Target, a DUF1659 domain-containing protein from Selenomonas: MRVNQTTNLRIACVTGYDYDKEVCRNINLKVNPDASDEDLLFAANTIAGLQAFPVHSIDRYDNCDLTE

Starting nanobody binder, numbered sequentially along the chain: QVQLVESGGGLVQPGGSLRLSCVASGFTFYPYYATYMGWFRQAPGKEREGLSRIALYYRAYTSYSDSVKGRFTISRDNAKNTVYLQMNSLKPEDTAVYYCARGRRARLRPEDYNYWGQGTQVTVSS

All structures and outcomes described here were predicted by computation rather than measured.

## Candidate 1

The binder changes Y33I and Y36R, both in CDR1, were predicted to be deleterious. They replaced aromatic rings with a branched aliphatic side chain and a positive charge. Neither design could be placed reliably on the target, so contacts offered no explanation. The starting sequence remained the working design.

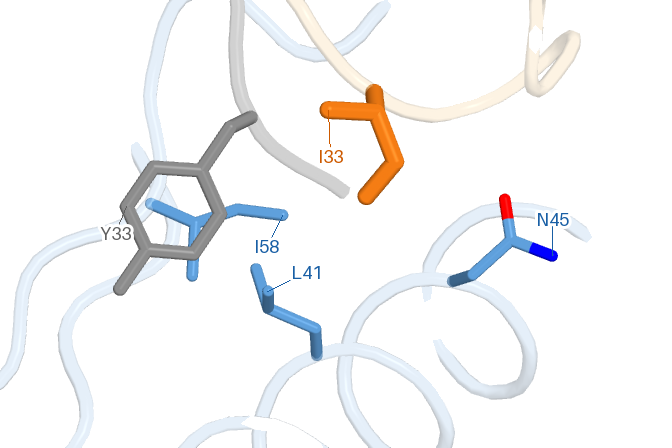
Y33I near target L41, N45 and I58, with the old binder laid onto the new pose (old side chain gray, new orange, target residues blue). Throughout, dashed lines are the polar contacts of just the one model drawn; some don't hold up in repeat predictions, and the text doesn't count them.

## Candidate 2

Pairing Y30N in CDR1 with Y58F in CDR2 was predicted to be beneficial. The binder now adopted a defined pose, with its F58 against target F53 and P54, while its N30 made no consistent contact. Removing the hydroxyl at position 58 plausibly suited this nonpolar patch, although neither change was tested alone. Both entered the working design.

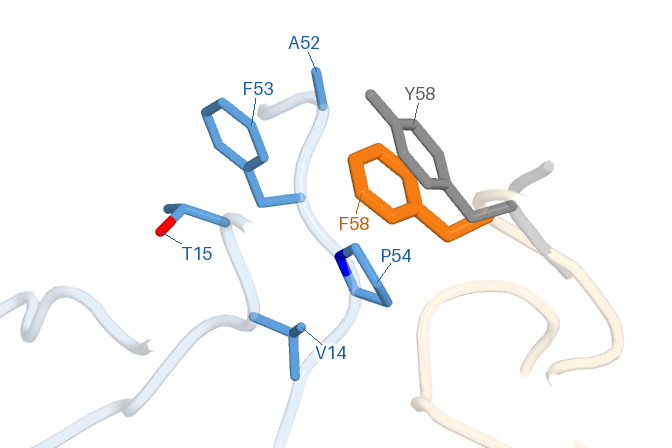
Y58F with target V14, T15, A52, F53 and P54.

## Candidate 3

A34L in CDR1 and Y61F in CDR2 were predicted to be strongly deleterious and were discarded. Binder A34 had formed a backbone-to-backbone hydrogen bond with target V55, while binder Y61 had rested on target Y17 and bonded to the Y19 backbone. The pose became uncertain, perhaps because leucine crowded the backbone pairing or phenylalanine lacked the hydroxyl.

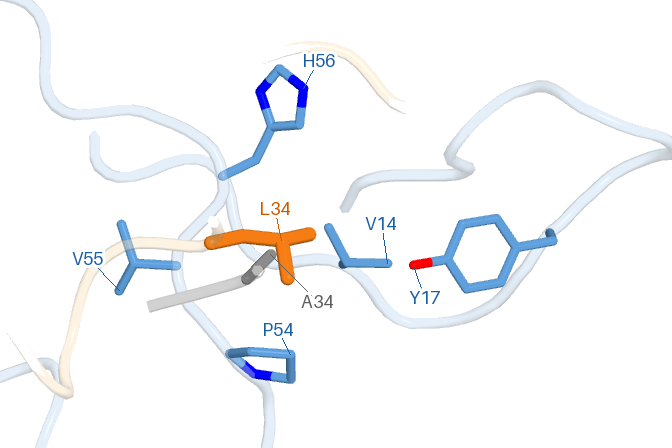
A34L with target V14, Y17, P54, V55 and H56.

## Candidate 4

The prediction for Y36G in CDR1 with R105H in CDR3 was strongly deleterious. Through packing and hydrogen bonds, binder Y36 had engaged target Y17 and E22, and binder R105 had engaged target H56. Glycine's missing side chain and histidine's shorter reach could each explain why no reliable pose remained. Neither change was kept.

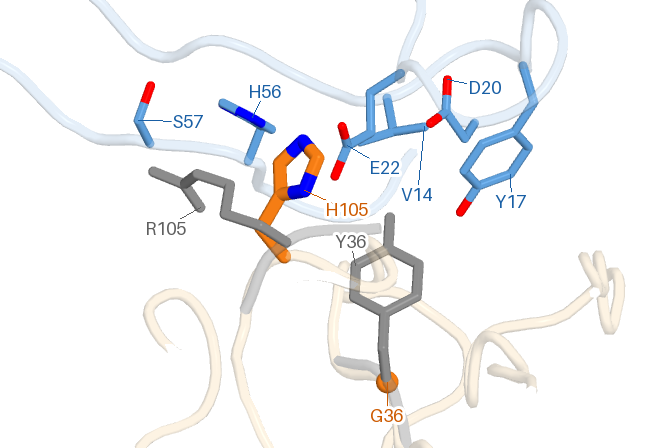
R105H and Y36G, laid onto the earlier design's pose, near target Y17, E22 and H56.

## Candidate 5

Y33I in CDR1, combined with R59P in CDR2, was predicted to be strongly deleterious. Binder Y33 had hydrogen-bonded to target N45 and packed against N45, V55 and I58, whereas binder R59 only grazed target T15. Isoleucine could not supply that bond, and proline may have distorted the loop. The candidate lacked a dependable pose and was dropped.

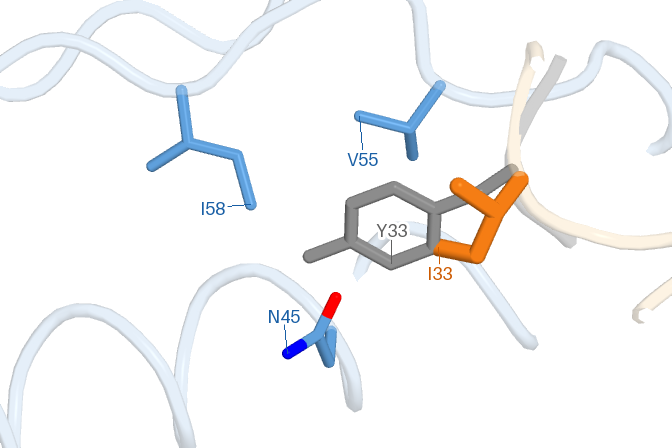
Y33I with target N45, V55 and I58.

## Candidate 6

Y33I with the CDR2 reversion F58Y was predicted to be deleterious, leaving the working design unchanged. The pair removed the tyrosine that bonded to target N45 and restored a hydroxyl beside target F53 and P54. Either might have accounted for the loss of a defined pose.

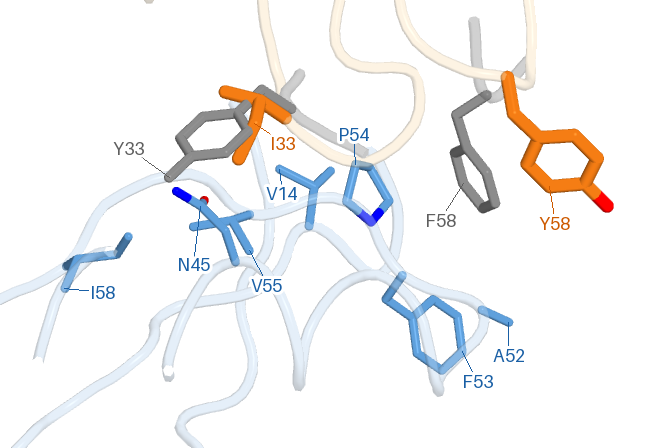
Y33I and F58Y near target N45, F53, P54, V55 and I58.

## Candidate 7

Y36L in CDR1 and F58L in CDR2 were together predicted to be deleterious and were not retained. The original rings had lain against target Y17 and E22, and target F53 and P54, respectively. The binder's placement became unreliable, suggesting that hydrophobicity alone could not replace a flat ring, or the Y36 hydroxyl, at one or both sites.

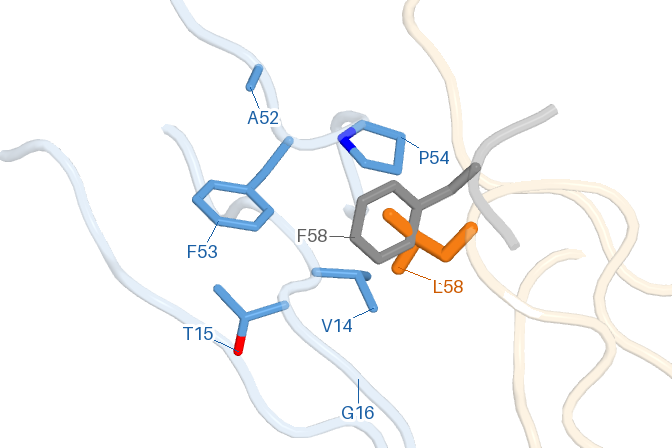
F58L near target V14, A52, F53 and P54.

## Candidate 8

The adjacent CDR3 changes R105H and A106Y were predicted to be strongly deleterious. Binder A106 had fitted against target Y17 and E22, its backbone hydrogen-bonded to E22. Tyrosine may have been too large there, and histidine may not have reproduced arginine's bonds to target H56. No credible pose emerged, and the pair was rejected.

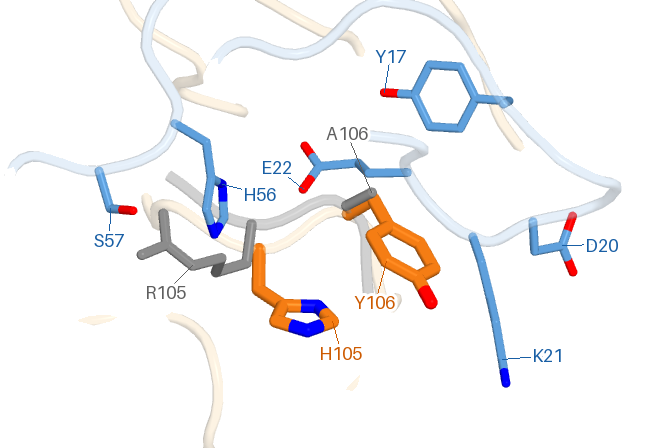
A106Y and R105H near target Y17, D20, E22 and H56.

## Candidate 9

F29D in CDR1 with A55L in CDR2 was predicted to be strongly beneficial, and both joined the working design. Neither residue at binder position 29 touched the target consistently. Binder L55 brushed target Y17, as alanine had, and also P54. Elsewhere, binder R107 gained packing against target D20, while binder Y36 lost its hydrogen bond and packing with target E22. These modest shifts did not explain so large a gain.

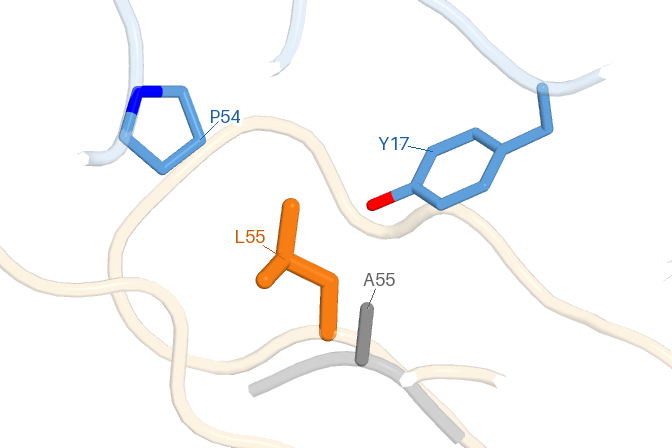
A55L with target Y17 and P54.

## Candidate 10

A beneficial effect was predicted for T35H in CDR1 with Y61R in CDR2. Binder position 35 had no persistent contact before or after, and R61 preserved tyrosine's packing on target Y17. Binder R53 now also met Y17, and binder R104 gained hydrogen bonds to the target backbone at V55 and H56. Arginine can stack on aromatic rings, which may have helped, but the benefit could also have been indirect. Both changes were carried forward.

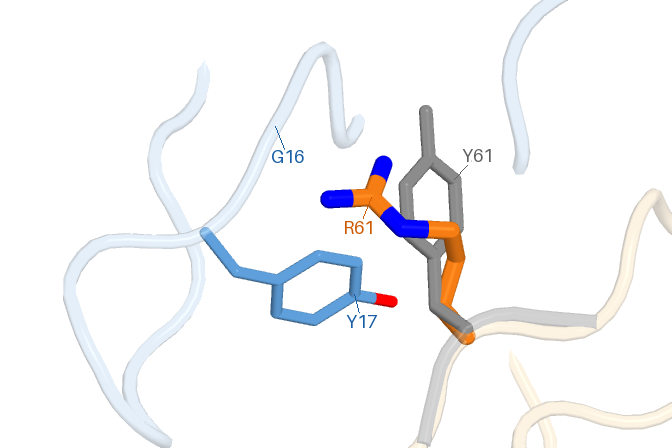
Y61R with target G16 and Y17.

## Candidate 11

F58W in CDR2 and R104T in CDR3 were predicted to be deleterious and were set aside. Tryptophan kept the packing on target F53 and P54 and added A52. Threonine, however, lost the bonds to the target V55 and H56 backbone and merely skimmed E22. Binder R105 also lost its bond to the target H56 side chain. These losses probably outweighed the wider packing and a new salt bridge from binder R107 to target D20.

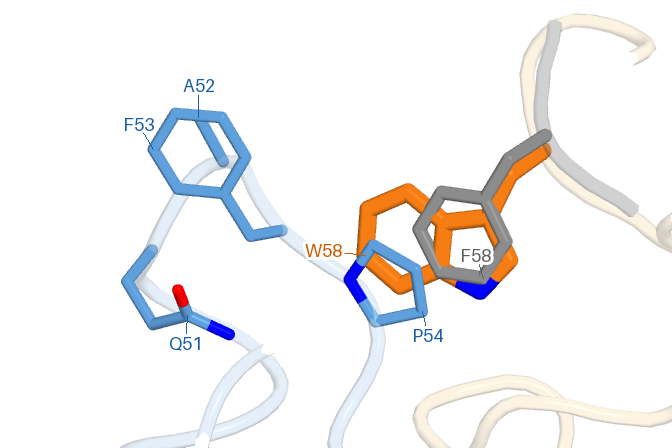
F58W with target Q51, A52, F53 and P54.

## Candidate 12

Introducing Y33T in CDR1 and R61T in CDR2 was predicted to be deleterious. Binder T33 still touched target V55 but no longer reached N45 or I58, while binder T61 stayed against target Y17 and added a hydrogen bond. Binder F58 lost contact with target F53, and binder R105 its bond to the target H56 side chain. New links from binder N30 and R107 to target N45 and D20, respectively, apparently did not compensate. The working design stood.

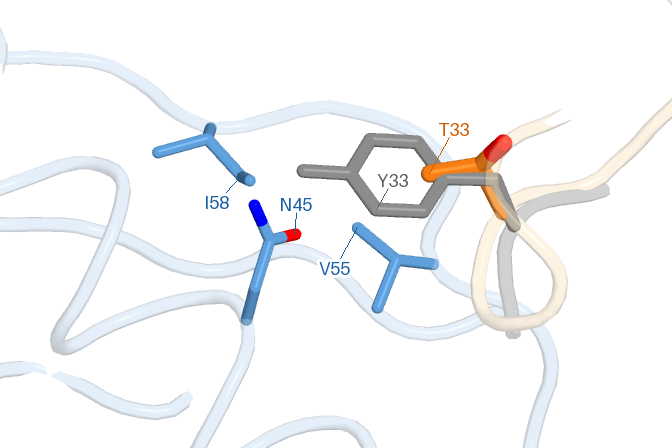
Y33T with target N45, V55 and I58.

## Candidate 13

For Y32V in CDR1 with R53A in CDR2, the predicted effect was deleterious. Valine retained the backbone bond to target V55 and packing on A48 but lost G49, and alanine gave up target Y17. Binder Y33 also disengaged from target N45, and binder R104 from target V55. Despite gains elsewhere, including a bond from binder R61 to the target Y19 backbone, the smaller side chains seemed to cover the surface less well. Neither was adopted.

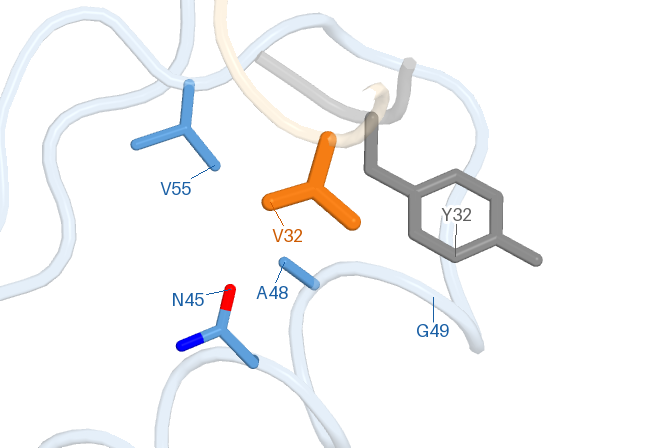
Y32V with target N45, A48, G49 and V55.

## Candidate 14

L55F in CDR2 plus A106S in CDR3 was predicted to be strongly deleterious and was discarded. Phenylalanine packed against target P54, which leucine had only brushed, and serine kept alanine's contacts while bonding to the target D20 backbone. However, binder R53 lost target Y17, and binder F58 lost target F53. The new ring may have displaced its neighbours, though the contacts only partly explained the size of the decline.

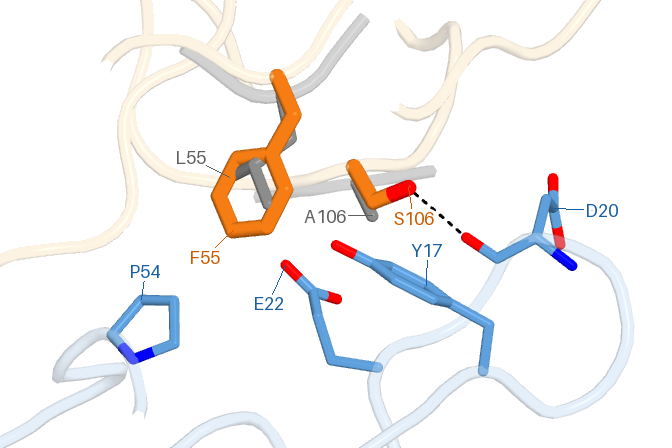
A106S and L55F with target Y17, D20, E22 and P54.

## Candidate 15

Together, Y33W in CDR1 and R105N in CDR3 were predicted to be deleterious. Tryptophan preserved tyrosine's contacts except packing on target N45, whereas the short asparagine abandoned target H56 entirely. Binder R53 and R107 lost packing on target Y17 and K21, respectively, and binder A106 its bond to target E22. A loosened CDR3 was a plausible cause, even though binder Y36 regained target E22. Both changes were dropped.

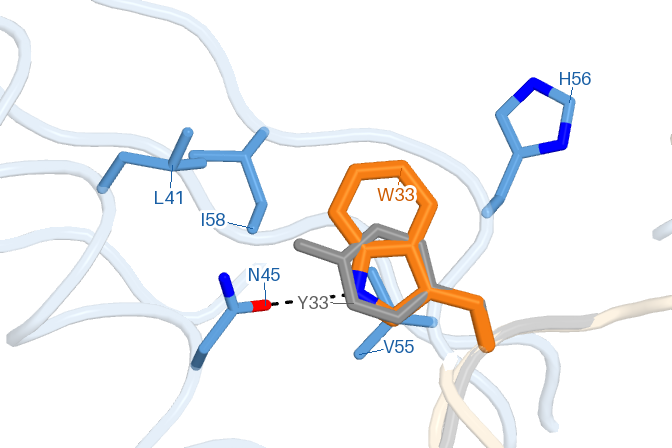
Y33W with target L41, N45, V55, H56 and I58.

## Candidate 16

The CDR2 changes F58R and A60E were predicted to be deleterious and were not kept. Arginine lost the packing on target F53 and P54, and binder position 60 remained without a stable contact. Binder A34 and Y57 picked up target P54 and A52, respectively, but binder R105 lost its hydrogen bonds to target H56. A charged side chain probably suited the nonpolar patch less well than phenylalanine.

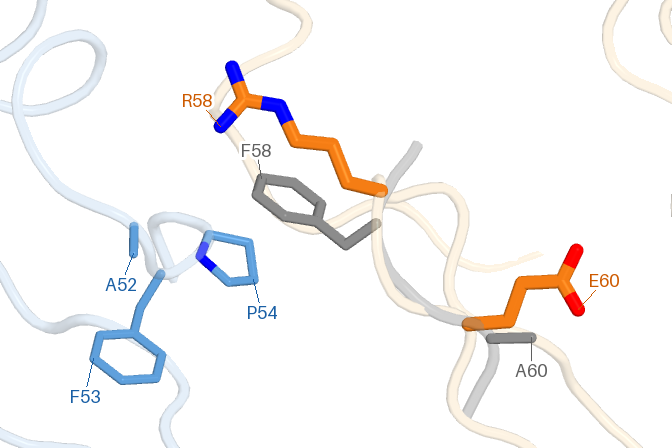
F58R and A60E with target A52, F53 and P54.

## Final design and target preferences

Candidate 10 was the best overall, carrying F29D, Y30N, T35H, A55L, Y58F and Y61R. Together these were predicted to be strongly beneficial relative to the start, and the interface was modelled with moderate confidence.

Final sequence: QVQLVESGGGLVQPGGSLRLSCVASGFTDNPYYAHYMGWFRQAPGKEREGLSRILLYFRARTSYSDSVKGRFTISRDNAKNTVYLQMNSLKPEDTAVYYCARGRRARLRPEDYNYWGQGTQVTVSS

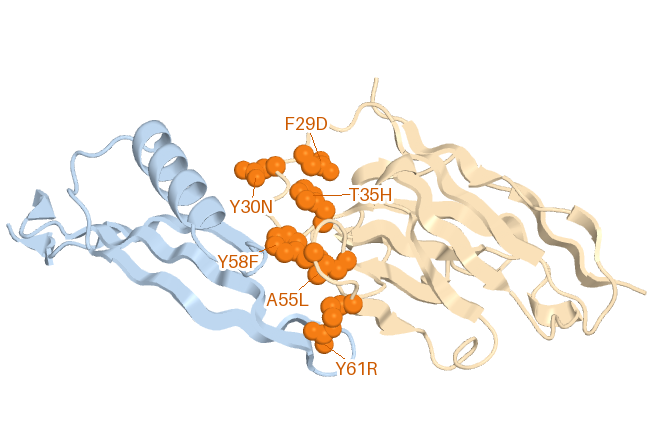
The whole final complex, with the target pale blue, the binder pale orange and side chains that differ from the start as orange spheres.

Because changes came in pairs, preferences at single positions remained inferences. In CDR1, the predictions favored tyrosines: Y32 against target A48 and G49, Y33 against target N45, V55 and I58, and Y36 against target Y17. A small A34 joined Y32 in backbone pairing with target V55.

In CDR2, they favored phenylalanine at 58 on target F53 and P54, and arginines at 53 and 61 on target Y17. In CDR3, they favored long hydrogen-bond donors, R104 for the target V55 and H56 backbone and R105 for target H56, beside a small A106 against target Y17 and E22. Binder R107 packed on target D20 and K21, despite sharing the latter's charge. Binder D29, N30, H35 and L55 accompanied gains with little or no direct contact.

The predictions argued against replacing the interface aromatics, shortening the contacting arginines, or going larger than alanine at binder positions 34 and 106 or leucine at 55. New contacts generally did not pay when established ones with target Y17, F53 or H56 were lost.